User: What surface does this 76-residue minibinder cover on its target, a CsoR family transcriptional regulator from Bacillota?

Target: MNSEKQVHSHVHDQEQAHSHVHTHEQTQAVLNRMSRAIGHMEAVKRMVEDNRDCSEVLIQIAAVRSAINNIGKLILEDHISHCIVDAVEHGDSQALEDLKNAIEQFVK

Starting binder: SAEEEEAALLAEYRRILKRLFPAIDDLIAARRKGESKAVQRRAASAALSVNSDLSRIWRKDDDFYGRQQDKALDRL

Modelled complex:
């Protein structure tokens, strides 16, 4: 639901895309998912404090790990678009090399 | 199953990334060679098209992992 609102706002912000700025809405989408992952991990911490079964804790850890990875994909996708446009319009080819390195570090 | 859906999403994401690196390299090469702005913009457009595929897969990822996170929270 928030993603659809963010996507819709991205369409409106496309008129400003040649300025290569991250939109407030994209930042909020990242922050919202971060907050959710943090809250989920806090719940997992309470499970450990309560001596919940290790198998159940690991199921929760896997879910948090996947949510964190998805946040990284969102950040990376936005950064890729920014770097490509900047390289053509502002001549910043170093950002493209840095982008390749960032992708490699993220996906290993 | 959820495992099959997750595997398909990961495979699609990796396929898109494998297309992305050559598209970025083409843009880097066009800039290094001093190609015309038209050539550089074509290379950039190709890279942006691949990145647009990431936007589509990200939406599928977000929906899938949101559902899995909700399911995991329900077990608490």
């Amino acid at each position: 639901m928030n993603s659809e609102k963010q996507v819709h706002s991205h369409v409106h912000d496309q008129e400003q895309a040649h300025s290569h700025v991250h939109t407030h809405e994209q930042t909020q989408a990242v922050l919202n998912r971060m907050s959710r992952a943090i809250g989920h991990m806090e719940a997992v911490k309470r499970m450990v404090e309560d001596n919940r079964d290790c198998s159940e804790v690991l199921i929760q850890i896997a879910a948090v790990r996947s949510a964190i990875n998805n946040i990284g994909k969102l950040i990376l996708e936005d950064h890729i678009s920014h770097c490509i446009v900047d390289a053509v319009e502002h001549g910043d080819s170093q950002a493209l090399e840095d982008l390749k390195n960032a992708i490699e570090q993220f996906v290993k | 199953s959820a495992e099959e859906e997750e595997a398909a999403l990961l495979a699609e994401y990796r396929r898109i990334l494998k297309r992305l690196f050559p598209a970025i390299d083409d843009l880097i090469a066009a800039r290094r060679k001093g190609e015309s702005k038209a050539v550089q913009r074509r290379a950039a457009s190709a890279a942006l098209s691949v990145n647009s595929d990431l936007s589509r897969i990200w939406r599928k990822d977000d929906d899938f992992y949101g559902r899995q996170q909700d399911k995991a929270l329900d077990r608490l």

Reply: It covers a long, mostly helical surface that mixes hydrophobic and charged side chains. The binder's first helix lies along the target's C-terminal stretch, including Leu96, Lys100 and Ile103. Its second helix runs from the target's Val88 and Ile84, past Glu77 and Lys73, to Arg33, Arg36 and His40. All structures and binding outcomes here are computed predictions, not measurements.

User: What does the binder mutation Asn51Lys do?

Reply: It is predicted to be neutral, so the starting design remains the incumbent, the best so far and the basis for the next trial. Asn51, in the second helix, hydrogen-bonds to the backbone of target Glu77 and rests against Ile80. Lysine only grazes the target's Glu77 and Ser81, which suggests that the asparagine's contacts are dispensable.

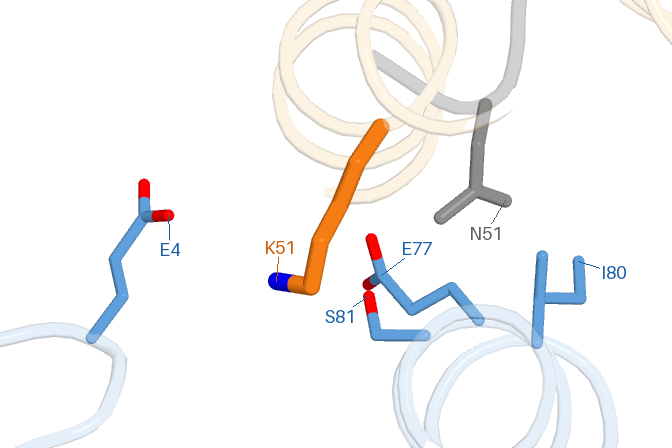
Asn51Lys is shown with the old side chain in gray, the new one in orange, and target residues including Glu77, Ile80 and Ser81 in blue. Dashes in these pictures mark polar contacts in a single prediction; the discussion ignores those that don't recur across predictions.

User: How does Ala47Phe fare?

Reply: It comes out behind in the prediction and is dropped. Both residues contact target Ile84 from the second helix, but with phenylalanine, binder Leu20 and Ile24 lose their packing against target Ile80 and Leu96. Binder Lys37 also loses its hydrogen bond to the backbone of target Val88. The ring may wedge apart surfaces that alanine lets meet.

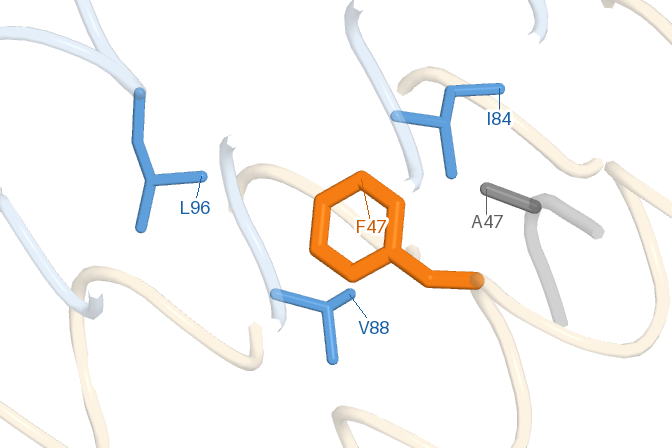
Ala47Phe is shown with target Ile84, Val88 and Leu96.

User: What about Trp58Glu?

Reply: The modelled interaction is about as strong as before, and the incumbent stays. Trp58, in the second helix, lies against the target's Arg33, Lys73 and Leu74 and hydrogen-bonds to Asn70. Glutamate keeps only the Leu74 contact. The contacts do not explain why losing so much costs so little.

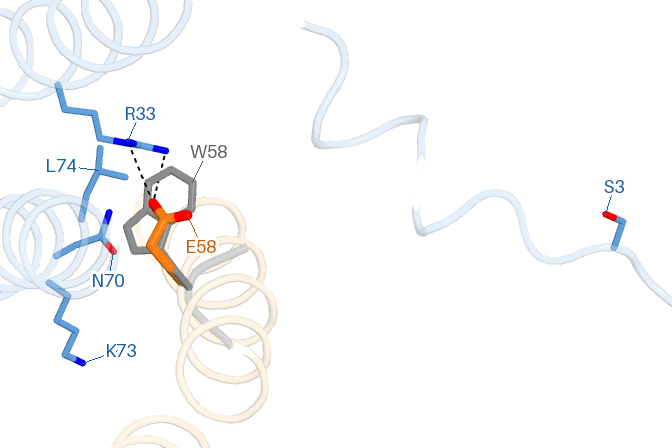
Trp58Glu appears with target Arg33, Asn70, Lys73 and Leu74.

User: And Asp62Gln, a turn further along?

Reply: This mutation is predicted to be neutral and is not kept. Asp62 forms a salt bridge with target Arg33 and a hydrogen bond with Asn70. Glutamine hydrogen-bonds to both and nestles against the target's Arg33 and Leu74, plausibly making up for the missing charge.

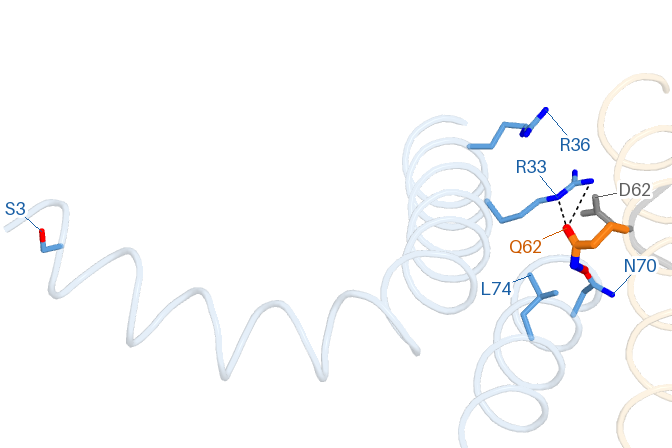
Asp62Gln is drawn with target Arg33, Arg36, Asn70 and Leu74.

User: What happens with Leu27His?

Reply: It is predicted to impair binding, so leucine stays. From the first helix, Leu27 meets the target's hydrophobic Val88 and Leu96. Histidine retains only Leu96, and binder Lys37 loses its hydrogen bond to the Val88 backbone. A flat, polar ring probably suits this greasy patch poorly.

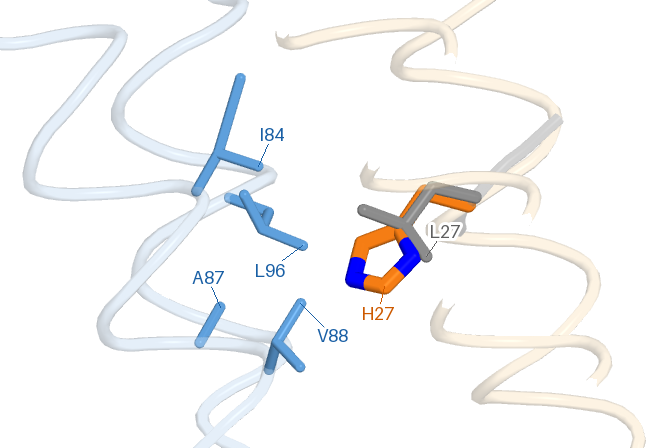
Leu27His is shown with target Ile84, Ala87, Val88 and Leu96.

User: What does reversing a charge with Asp62Lys do?

Reply: It comes out level in the prediction, leaving the incumbent in place. The salt bridge and hydrogen bond disappear, and lysine lies against target Arg33 despite their like charges. Elsewhere, binder Asp61 and Arg75 gain packing with target Lys73 and Ile59, which may compensate. Taken with Asp62Gln, this suggests that position 62 does not need a negative charge.

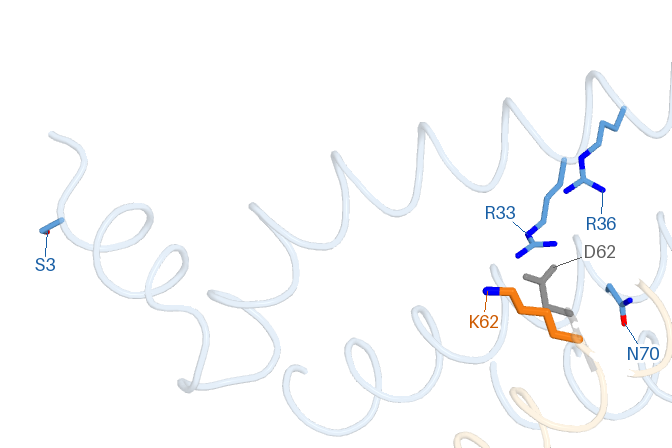
Asp62Lys appears with target Arg33, Arg36 and Asn70.

User: How about its neighbor, with Asp61Gln?

Reply: It comes out ahead in the prediction and becomes the incumbent. Aspartate's salt bridge with target Lys73 gives way to a hydrogen bond from glutamine. Other contacts shift too: binder Asn51 gains a hydrogen bond to target Ser81, and binder Trp58 trades target Leu74 for Leu76. The longer, neutral side chain may let the second helix settle more comfortably while still engaging the lysine.

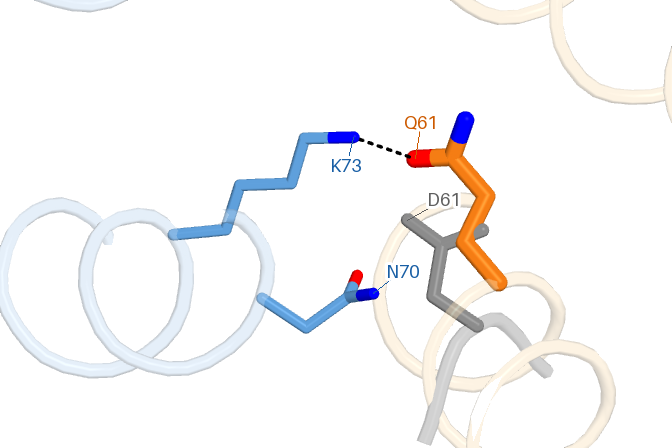
Asp61Gln is drawn with target Asn70 and Lys73.

User: With Gln61 in place, what does Asn51Ala do?

Reply: Predicted binding hardly changes, and asparagine is retained. Alanine gives up the hydrogen bonds to target Ser81 and the Glu77 backbone, and only brushes Ile80, Ser81 and Ile84. Binder Leu48 picks up a contact with target Val85. Again, the polar contacts at position 51 seem to add little.

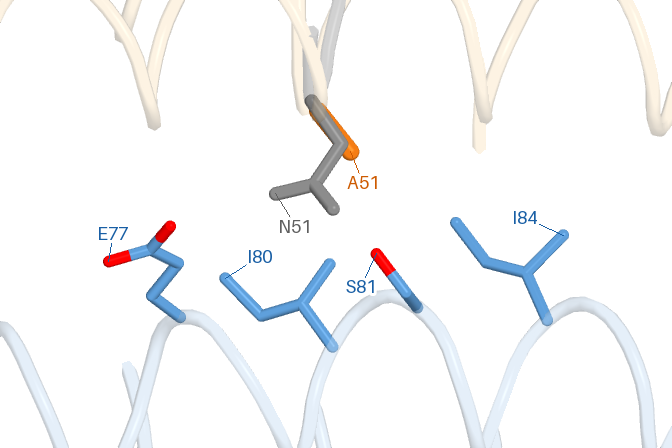
Asn51Ala is shown with target Glu77, Ile80, Ser81 and Ile84.

User: And Leu27Phe?

Reply: This variant is less likely to bind, by the model, and is set aside. Phenylalanine keeps leucine's contacts with target Val88 and Leu96 and adds Ala87. However, binder Arg31 and Asn51 lose their hydrogen bonds to the target backbone at Ala87 and Glu77. Since histidine also falls behind, the trouble may be the bulk and shape of a ring, however hydrophobic it is.

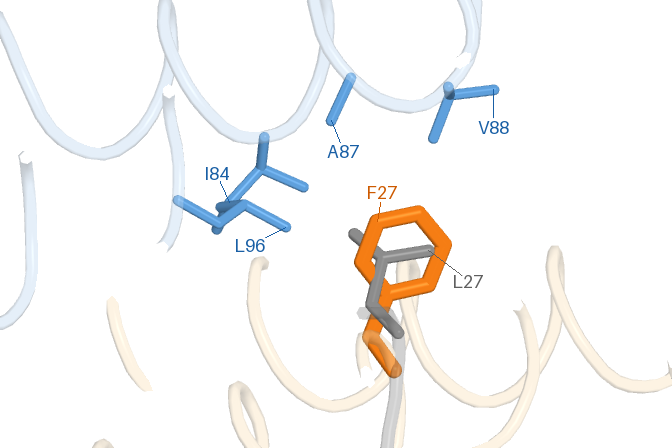
Leu27Phe appears with target Ile84, Ala87, Val88 and Leu96.

User: What comes of Tyr13Glu?

Reply: The modelled interaction gets far stronger, and Glu13 joins Gln61 in the incumbent. Just before this mutation, Tyr13 in the first helix only skims the target's Lys73 and Val107. Glutamate forms a salt bridge with Lys73 and sits against Val107. The likely reason for the gain is that a loosely engaged ring gives way to a charged partner for Lys73, which has lacked its salt bridge to position 61 since Asp61Gln.

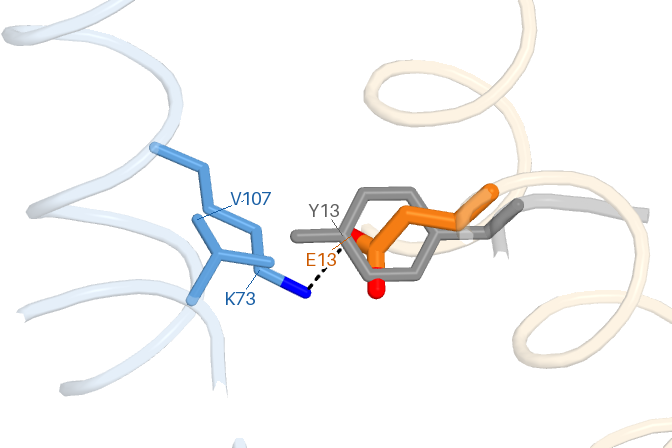
Tyr13Glu is drawn with target Lys73 and Val107.

User: How does Leu27Val compare with that incumbent?

Reply: It is predicted to be neutral and is not carried forward. Leu27 now contacts target Ile84 and Leu96, while the shorter valine reaches only Leu96. The position appears to accept a smaller aliphatic side chain more readily than either ring.

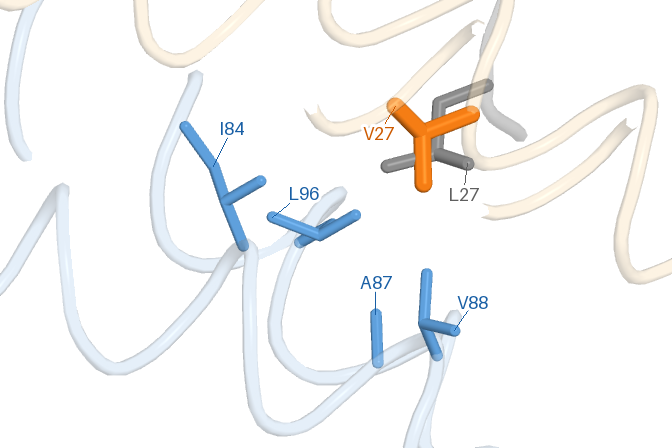
Leu27Val is shown with target Ile84, Ala87, Val88 and Leu96.

User: What about Arg59Lys?

Reply: The model finds it about equally likely to bind, so arginine stays. Arg59, in the second helix, forms a salt bridge with target Glu77, which lysine scarcely reaches. A new salt bridge between binder Arg41 and target Glu89 may offset the loss.

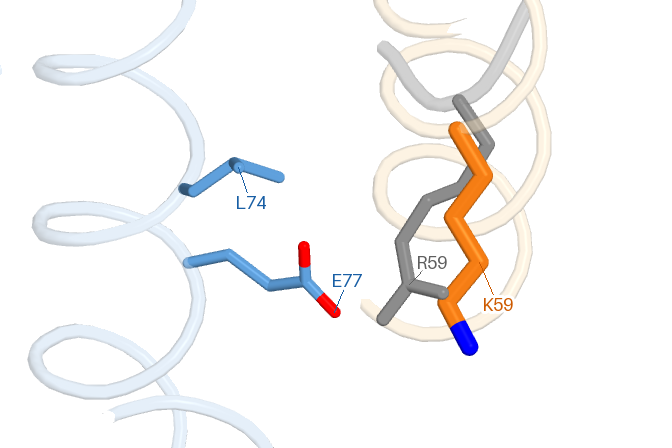
Arg59Lys appears with target Leu74 and Glu77.

User: What does Arg31Ala do?

Reply: It ties with the incumbent in the prediction and is not adopted. Arg31 reaches from the first helix to hydrogen-bond with the target backbone at Ala87 and the loop residue Gly91. Alanine loses these bonds and makes only glancing contact with target Ser93. Such bonds may be worth little because water can replace them.

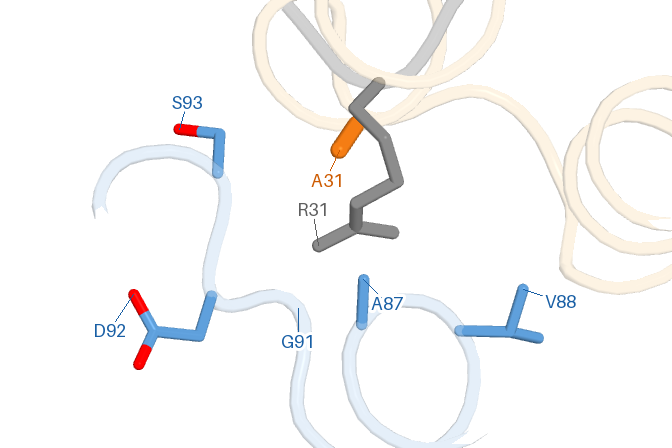
Arg31Ala is drawn with target Ala87, Gly91 and Ser93.

User: And Asn51Met?

Reply: Modelled binding holds steady, and the incumbent is unchanged. Methionine keeps the contact with target Ile80 and exchanges the Ser81 hydrogen bond for packing against Glu77. Charged, small and hydrophobic replacements are thus all tolerated here.

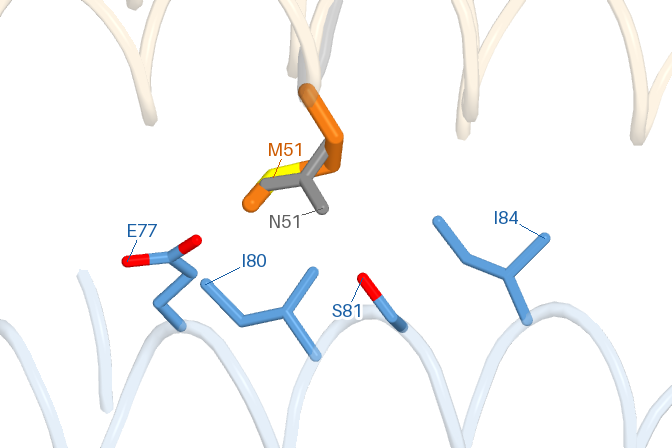
Asn51Met is shown with target Glu77, Ile80, Ser81 and Ile84.

User: How does Ser55Gly fare?

Reply: It is predicted to be beneficial, and Gly55 enters the incumbent alongside Glu13 and Gln61. Ser55, in the second helix, presses against target Glu77 and hydrogen-bonds to it, whereas glycine hardly meets it. Meanwhile, binder Asn51 regains its bond to the Glu77 backbone, binder Trp58 gains a backbone hydrogen bond with target Asn70, and binder Gln69 reaches target Ala63. Glycine usually costs helix stability, but removing the side chain may let this helix seat more closely.

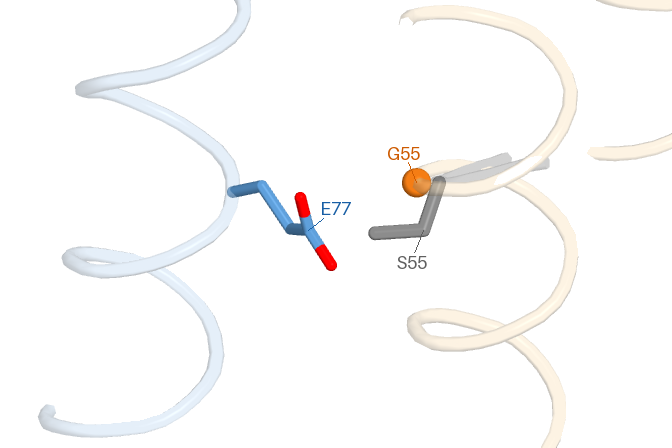
Ser55Gly appears with target Glu77.

User: What happens with Leu20Ile?

Reply: The prediction is neutral, so leucine remains. Leu20, in the first helix, is only marginally in touch with target Ile80 and Ile103, and isoleucine has no consistent target contact. Binder Ile24 shifts from target Leu96 to Leu99. There seems to be little contact at position 20 to lose.

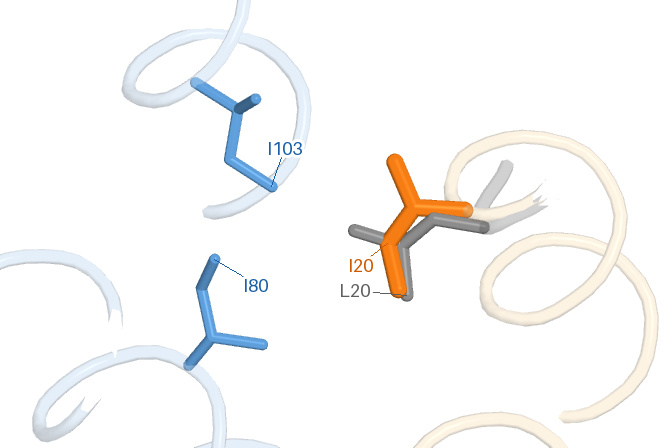
Leu20Ile is drawn with target Ile80 and Ile103.

User: And Trp58Gln?

Reply: The modelled interaction gets weaker, and tryptophan is kept. Trp58 now spreads across the target's Lys73, Leu76, Glu77 and Val107 and makes a backbone hydrogen bond with Asn70. Glutamine holds only Lys73. Further along, binder Gly66 loses its hydrogen bond to target Arg36, and binder Gln69 parts from target Ala63 and Ala67. The ring may brace this stretch of helix. Since Trp58Glu is neutral in the starting design, that role may depend on the intervening mutations, or glutamate's charge may offer something glutamine lacks.

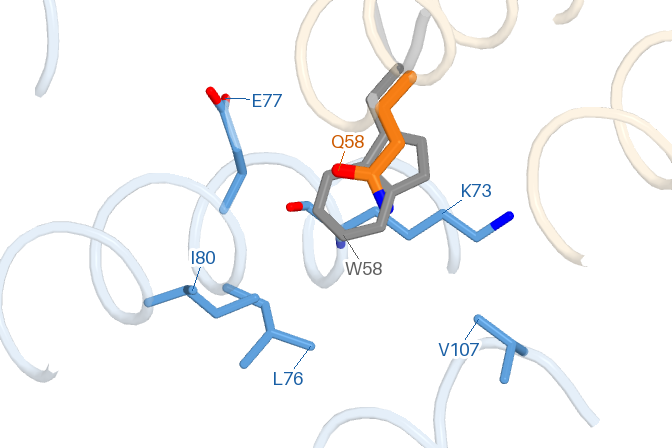
Trp58Gln is shown with target Lys73, Leu76, Glu77 and Val107.

User: Which design is best overall?

Reply: The one carrying Tyr13Glu/Ser55Gly/Asp61Gln, which comes out far ahead of the start in the prediction.

Its sequence: SAEEEEAALLAEERRILKRLFPAIDDLIAARRKGESKAVQRRAASAALSVNSDLGRIWRKQDDFYGRQQDKALDRL

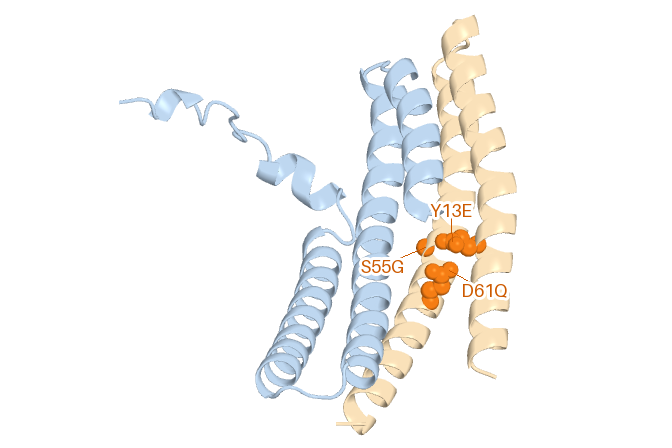
The whole final complex has the target in pale blue and the binder in pale orange, with side chains that differ from the start as orange spheres.

User: What does this target want from a binder?

Reply: The predictions favor surrounding target Lys73 with an acidic side chain at binder position 13, a neutral hydrogen-bonding one at 61 and, in that setting, tryptophan at 58. Opposite target Glu77, they prefer glycine to serine at 55. At the hydrophobic patch formed by target Ile84, Val88 and Leu96, they favor compact aliphatic residues: alanine at 47 and leucine or valine at 27.

The modelled interface also includes binder Phe21, Ile24 and Ile28 along the target's C-terminal stretch, and binder Gln69 against target Arg36 and His40, though no trial tests those positions. Binder positions 20, 31, 51, 59 and 62 tolerate the replacements tried, even where a hydrogen bond or salt bridge disappears. What the predictions disfavor is putting rings at 27 or 47, or trading the broad packing of Trp58 for glutamine.